Designing a minibinder against lysozyme

Target, lysozyme (possibly a single domain of it): MSIGKTYTVTGTSFTGSLVFNYDLNGVLTGFDLDGELTPQQIGWLYSGRFPFTEVGMKMFVAITNFTVHGGELDLSFENFWNMYGYKIGKKVMAENIWKRMSRADKIKALTAIKPYNAHLARHVRKDKAHASTYLNQRMYENDFNKF

Starting binder: MSAEEEFLERFREVVRLLIRLQAEYPDPPRAERAAQAVLRRNAGGEPKSPEENERLFREALRR

Predicted structure:
């Protein structure tokens, strides 16, 4: 699982869909095609219009007249609980904290999980915090990449 | 597999490589420009190996 946005792209000129996944910085993290593009459409994608970023997705849509669906973050507590992975402690307490958090803080909390896990991997003697502690103490505001 | 399906699968492979290379580089706008440049270099001619595409990516980053 990863925090990010998923865009599904369809059009009248092809069958199926294109699926683009972006991280919170708008950088492409996944691409899938369930369907068929014409050789002209594939050649067009090669020509420097492939949306490697979310900003590029706006240009891609504007030029192709394709229809775009999605682009919303999953900010549910269940997504956080699953991404955090250390399912120990009071789930209800963590959920109540999450419910009160701003959209910006939810994004920070989700974004910091990967750096936090990497920090713990470098510092094997440190214990992973319970989810409620991680949230309540705003541990997601630490710069785990500095150490 | 048809020629069109082979062409599409090659496209997917190049894109997967560029996604990985982009993630390894900390400057997203520069990595995006490098990825686009490499993708353009794969628009025609013979298929390029992953090693050659990685070299082209690093070359494009120097711009």
């Amino acid at each position: 699982m990863s925090i990010g946005k998923t865009y599904t792209v369809t059009g009248t000129s092809f069958t199926g869909s294109l699926v683009f996944n972006y991280d919170l910085n708008g950088v492409l993290t996944g691409f899938d095609l369930d369907g068929e593009l014409t050789p002209q459409q594939i050649g067009w994608l090669y020509s420097g219009r492939f949306p490697f970023t979310e900003v590029g997705m706006k240009m891609f849509v504007a030029i192709t007249n394709f229809t775009v669906h999605g682009g919303e973050l999953d900010l549910s507590f269940e997504n956080f609980w699953n991404m955090y992975g250390y399912k120990i402690g009071k789930k209800v307490m963590a959920e109540n904290i999450w419910k009160r958090m701003s959209r910006a803080d939810k994004i920070k909390a989700l974004t910091a999980i990967k750096p936090y896990n990497a920090h713990l991997a470098r510092h094997v003697r440190k214990d992973k915090a319970h989810a409620s502690t991680y949230l309540n103490q705003r541990m997601y505001e630490n710069d785990f990449n500095k150490f | 597999m048809s020629a069109e399906e082979e062409f599409l699968e090659r496209f997917r492979e190049v894109v997967r490589l560029l996604i990985r290379l982009q993630a390894e580089y900390p400057d997203p706008p520069r990595a995006e420009r490098a990825a686009q440049a490499v993708l353009r270099r794969n628009a025609g001619g013979e298929p390029k190996s992953p090693e050659e595409n990685e070299r082209l990516f690093r070359e494009a980053l120097r711009r």

The structures and binding effects described here come from computer prediction, so they are presumably sensible estimates, but none has been measured.

Trial 1. Q: What happens when the starting binder takes the replacement alanine 35 to tyrosine? A: It is predicted to impair binding. Both side chains rest against target Phe52, so the ring adds no new partner, while binder Glu32 loses its hydrogen bond and packing with target Thr53. The extra bulk probably disturbs the fit nearby. The starting design remains the current lead.

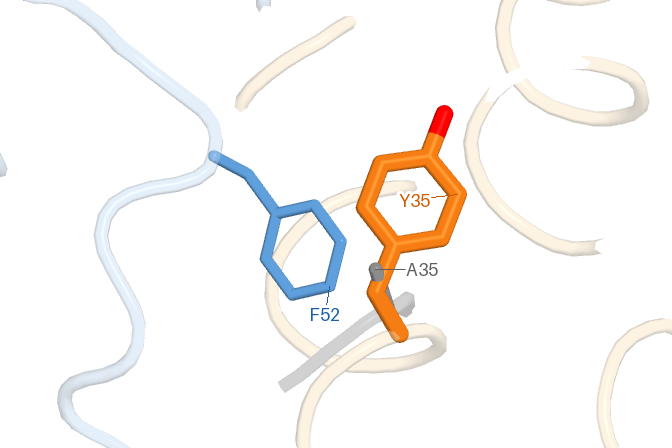
Alanine 35 to tyrosine, with the old side chain in gray, the new one in orange and target Phe52 in blue. Here and below, any dashes link polar atoms that lie close in one sampled model; the text goes by what most predictions agree on, which may be fewer bonds.

Trial 2. Q: What follows from changing binder glutamine 36 to asparagine? A: The replacement is predicted to improve binding and gives the new current lead. Glutamine touches target Gly48 and Phe52 and hydrogen bonds to the Phe50 backbone. Asparagine keeps all of this, adds packing against Arg49 and Phe50, and bonds to the Arg49 backbone too. Binder Gln22 and Glu32 also gain contact with target Phe52. An amide one carbon shorter seems to let the binder settle closer to this loop.

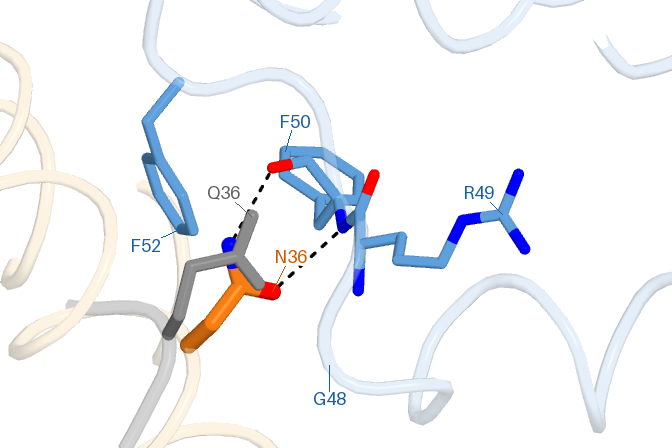
Glutamine 36 to asparagine, beside target Gly48, Arg49, Phe50 and Phe52.

Trial 3. Q: How does the binder respond to phenylalanine 11 to tyrosine? A: Predicted binding is about the same, and the current lead stands. Phenylalanine lies against target Phe31, Leu45, Tyr46 and Phe50, of which tyrosine keeps only Tyr46. Its hydroxyl may suit this oily patch poorly, but new contacts could compensate: binder Arg12 reaches target Phe31, and binder Val15 reaches target Tyr46 and Phe52.

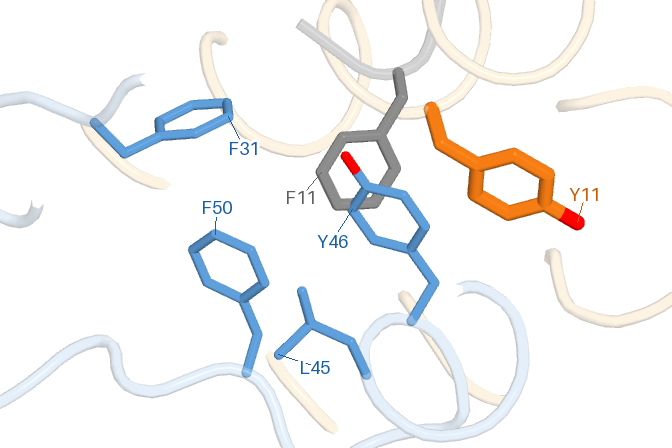
Phenylalanine 11 to tyrosine, with target Phe31, Leu45, Tyr46 and Phe50.

Trial 4. Q: What is the effect of binder glutamate 32 to isoleucine? A: It is predicted to impair binding severely, so glutamate stays. Glu32 hydrogen bonds to the backbone of target Phe52 and Thr53 and to the Thr53 side chain. Isoleucine still touches both residues, but a hydrocarbon side chain can make none of those bonds, which likely explains much of the cost. Binder Gln22 also loses its hold on target Val27 and Phe52.

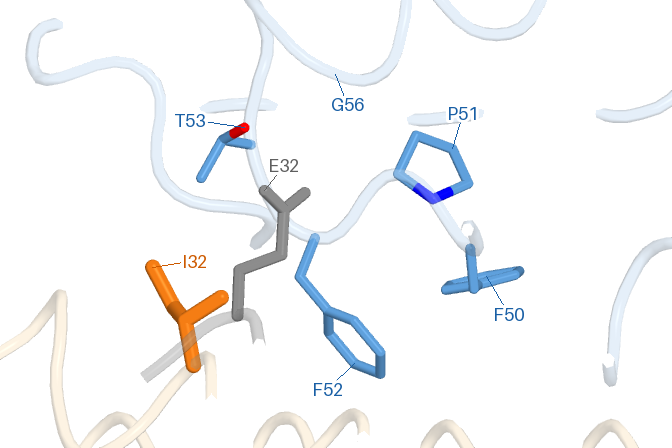
Glutamate 32 to isoleucine, near target Phe50, Pro51, Phe52, Thr53 and Gly56.

Trial 5. Q: What comes of changing binder asparagine 36 to alanine? A: This is predicted to impair binding greatly, and asparagine is retained. Alanine only grazes target Phe52, giving up the packing along Gly48 to Phe50 and both backbone hydrogen bonds. One helical turn away, binder Glu32 loses its own bonds to the target backbone, suggesting that the two polar residues support each other.

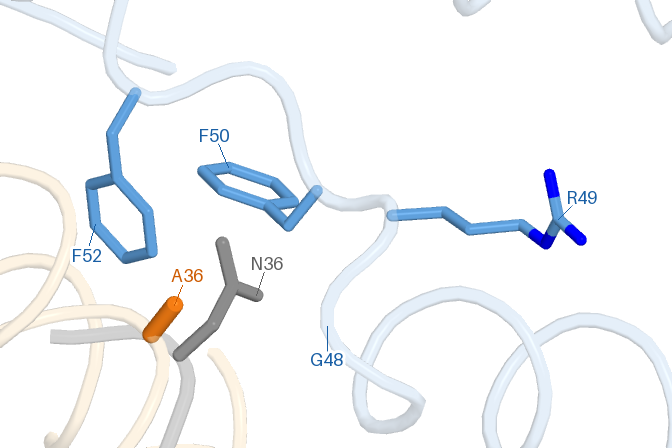
Asparagine 36 to alanine, with target Gly48, Arg49, Phe50 and Phe52.

Trial 6. Q: How does binder alanine 35 to phenylalanine fare? A: The replacement is predicted to impair binding and is dropped. The ring meets only target Phe52, as alanine does. Elsewhere, binder Gln22 parts from Phe52 and binder Arg40 loses a hydrogen bond to the target Ser47 backbone, although new bonds form to target Tyr46. Taken with the tyrosine result, this suggests too little room for an aromatic ring.

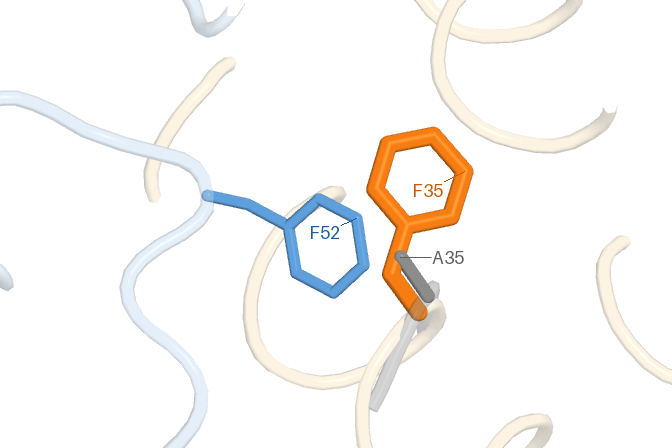
Alanine 35 to phenylalanine, next to target Phe52.

Trial 7. Q: What does glutamate 32 to arginine do to the binder? A: It is predicted to impair binding sharply, leaving the current lead unchanged. The variant cannot be placed reliably on the target, so its contacts are unknown. A plausible reason is that arginine, long, positive and a hydrogen bond donor, cannot accept the bonds that glutamate receives from target Phe52 and Thr53.

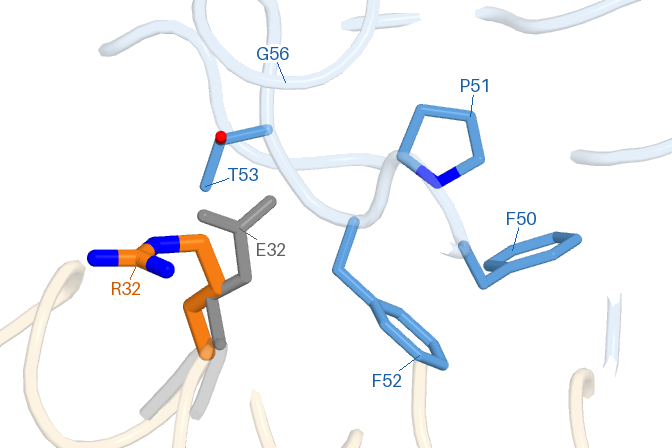
Glutamate 32 to arginine, with target Phe50, Pro51, Phe52, Thr53 and Gly56.

Trial 8. Q: What if the binder takes both isoleucine 19 to lysine and asparagine 36 to leucine? A: The pair is predicted to impair binding severely, and neither is kept. No trustworthy arrangement of the complex emerges. Lysine brings a charge to where isoleucine lies along target Leu28, Thr29 and Gly30, while leucine removes the amide that bonds to target Arg49 and Phe50. Either could be costly, and this trial cannot separate them.

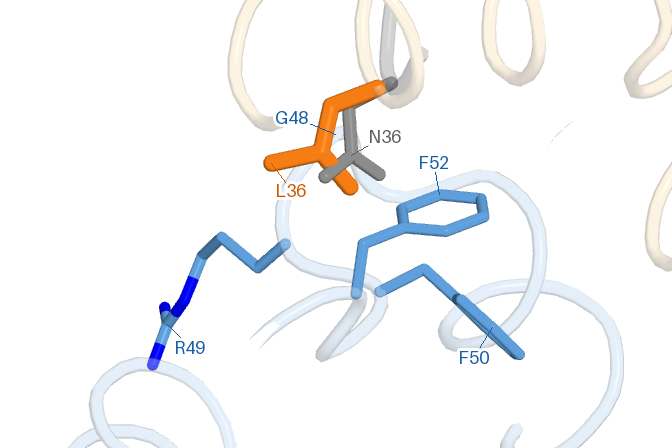
Asparagine 36 to leucine, with the variant overlaid on the earlier design's pose beside target Gly48, Arg49, Phe50 and Phe52.

Trial 9. Q: What results from binder leucine 39 to isoleucine? A: Binding is predicted to be essentially unchanged, so leucine stays. Both isomers nestle against target Tyr46, Phe50 and Phe52, and the only contact lost is between binder Phe7 and target Ile42. This aromatic cluster appears to accept either shape of medium-sized hydrophobic side chain.

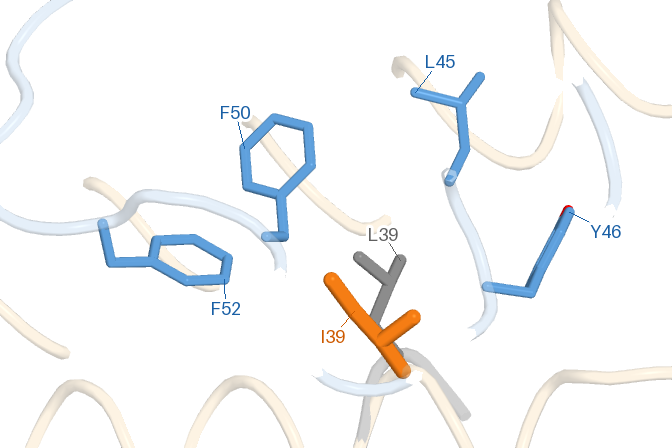
Leucine 39 to isoleucine, with target Leu45, Tyr46, Phe50 and Phe52.

Trial 10. Q: What does binder isoleucine 19 to lysine do alone? A: It is predicted to impair binding greatly and is discarded. The contacts do not readily explain this: lysine keeps target Leu28, Thr29 and Gly30, adds Phe31 and hydrogen bonds to the Thr29 backbone. Partly burying a charge may cost more than these gains repay. This replacement alone could account for trial 8, though that does not clear Leu36 of the binder.

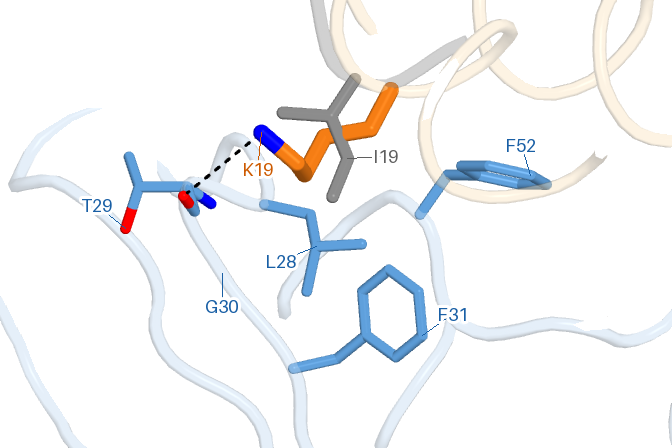
Isoleucine 19 to lysine, alongside target Leu28, Thr29, Gly30, Phe31 and Phe52.

Trial 11. Q: How does the binder fare with phenylalanine 7 to tyrosine plus glutamine 22 to valine? A: Together they are predicted to improve binding, and both enter the current lead. Tyr7 keeps the ring's contacts with target Ile42 and Tyr46. Val22 still touches target Phe52, but gives up Val27 and a bond to the Phe52 backbone. Binder Glu4, Ile19 and Arg40 gain contacts with target Pro39, Phe52 and Ser47, respectively. A more hydrophobic surround for Phe52 may help, but neither replacement can be credited separately.

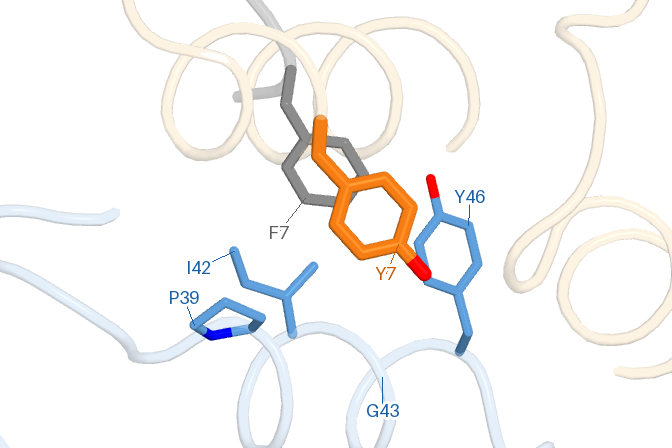
Phenylalanine 7 to tyrosine, with target Pro39, Ile42, Gly43 and Tyr46.

Trial 12. Q: What is the effect of binder leucine 17 to phenylalanine? A: It is predicted to leave binding much as it is, and the current lead holds. Neither side chain makes lasting contact with the target. This position on the first helix presumably points away from the interface, where a larger ring has little to offer.

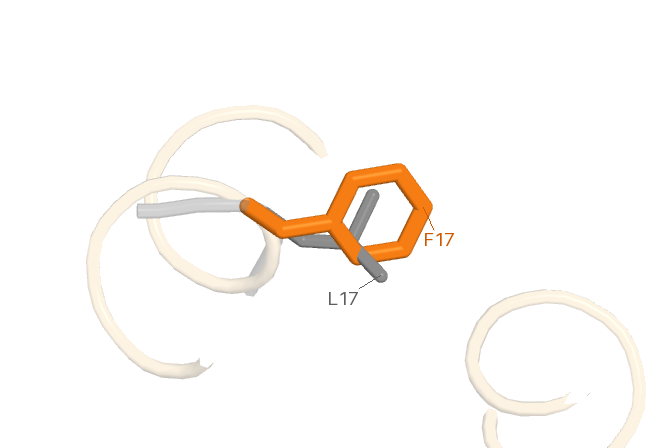
Leucine 17 to phenylalanine, with no target residue near enough to draw.

Trial 13. Q: What happens when the binder combines phenylalanine 11 to tyrosine with asparagine 42 to tyrosine? A: The combination is predicted to impair binding and is set aside. Tyr11 again keeps target Tyr46 while losing Phe31, Leu45 and Phe50, and Tyr42 fails to maintain asparagine's contact with Tyr46. Binder Asn36 also loses its bond to the target Arg49 backbone. Tyr11 alone is about neutral in trial 3, but on an earlier lead, so the cost cannot be pinned on Tyr42.

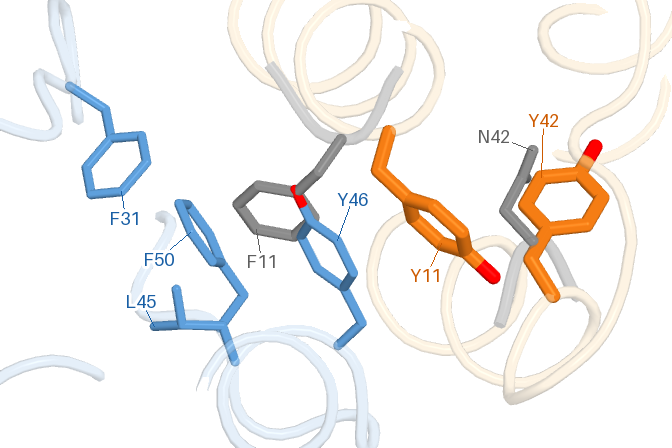
Phenylalanine 11 to tyrosine and asparagine 42 to tyrosine, with target Phe31, Leu45, Tyr46 and Phe50.

Trial 14. Q: What follows from binder leucine 8 to lysine? A: This replacement is predicted to improve binding and joins the current lead. Leucine touches target Leu33 and Ile42. Lysine keeps Leu33, lets go of Ile42 and hydrogen bonds to the Gly35 backbone. Its carbon chain probably preserves some packing while its amine reaches a carbonyl, at a spot where the charge may stay exposed to water.

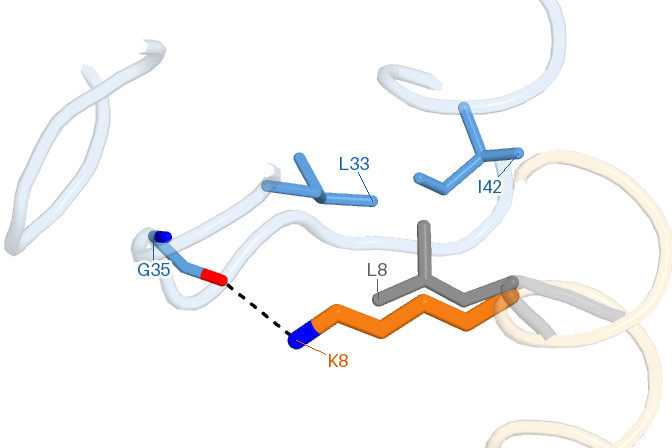
Leucine 8 to lysine, beside target Leu33, Gly35 and Ile42.

Trial 15. Q: How does the binder respond to proline 28 to alanine? A: Predicted binding hardly changes, so proline is retained. Proline rests on target Val27, whereas alanine only brushes Val27 and Thr53. Meanwhile, binder Phe11 picks up target Leu33. The proline contact seems either minor or easily offset.

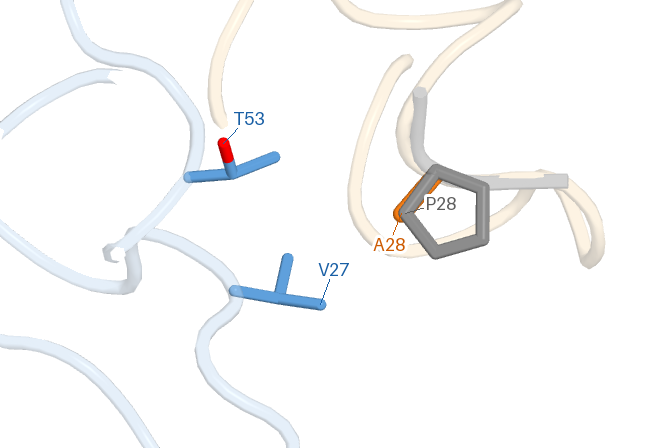
Proline 28 to alanine, near target Val27 and Thr53.

Trial 16. Q: What comes of binder glutamate 32 to glutamine together with asparagine 36 to leucine? A: The pair is predicted to impair binding, and the current lead stays. Gln32 keeps its packing and its bond to the target Thr53 side chain, but loses those to the Phe52 and Thr53 backbone. Leu36 still touches target Arg49, Phe50 and Phe52, but cannot bond to the Phe50 backbone. With packing preserved, the missing hydrogen bonds are the likely cause, though each replacement's share is unknown.

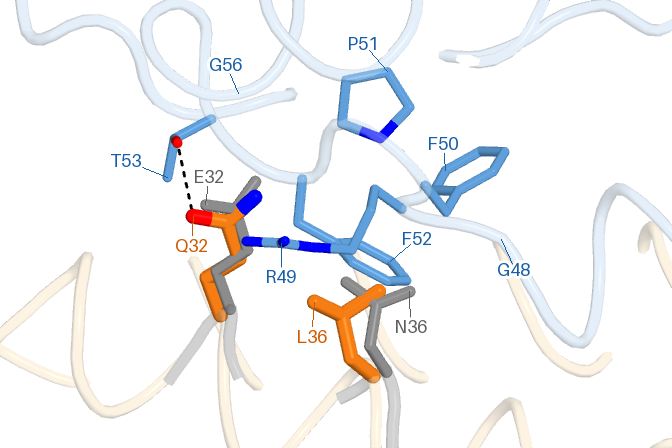
Glutamate 32 to glutamine and asparagine 36 to leucine, with target Gly48 through Thr53 and Gly56.

The best design overall is the one from trial 14, carrying phenylalanine 7 to tyrosine, leucine 8 to lysine, glutamine 22 to valine and glutamine 36 to asparagine. Together these are predicted to improve binding greatly over the start, and the interface is modelled with confidence.

Final binder: MSAEEEYKERFREVVRLLIRLVAEYPDPPRAERAANAVLRRNAGGEPKSPEENERLFREALRR

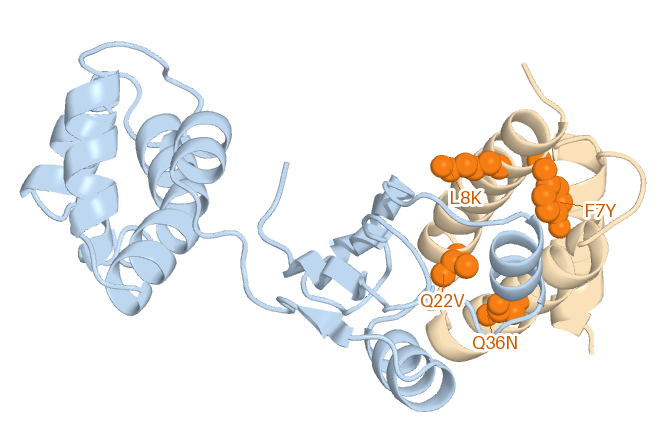
The whole final complex, with the target in pale blue, the binder in pale orange and the side chains that differ from the start as orange spheres.

Against this target, the predictions favor a hydrophobic face bordered by side chains that hydrogen bond to loop backbone. On the binder's second helix, they favor glutamate at 32 and asparagine at 36, which engage the target loop from Arg49 to Thr53. Between them, position 35 does best as a small alanine against target Phe52, while position 39 can meet the target's aromatic cluster with either leucine or isoleucine.

On the first helix, the predictions favor isoleucine at 19 and lysine at 8, with Tyr7 and Val22 supported only as a pair. Phenylalanine at 11 reaches more of the hydrophobic patch than tyrosine does, although that swap alone is about neutral, as are the ones tried at 17 and 28. For predicted binding, the binder residues to avoid are aromatic rings at 35, lysine at 19, tyrosines at 11 and 42 together, and side chains at 32 or 36 that give up the hydrogen bonds to the target's backbone.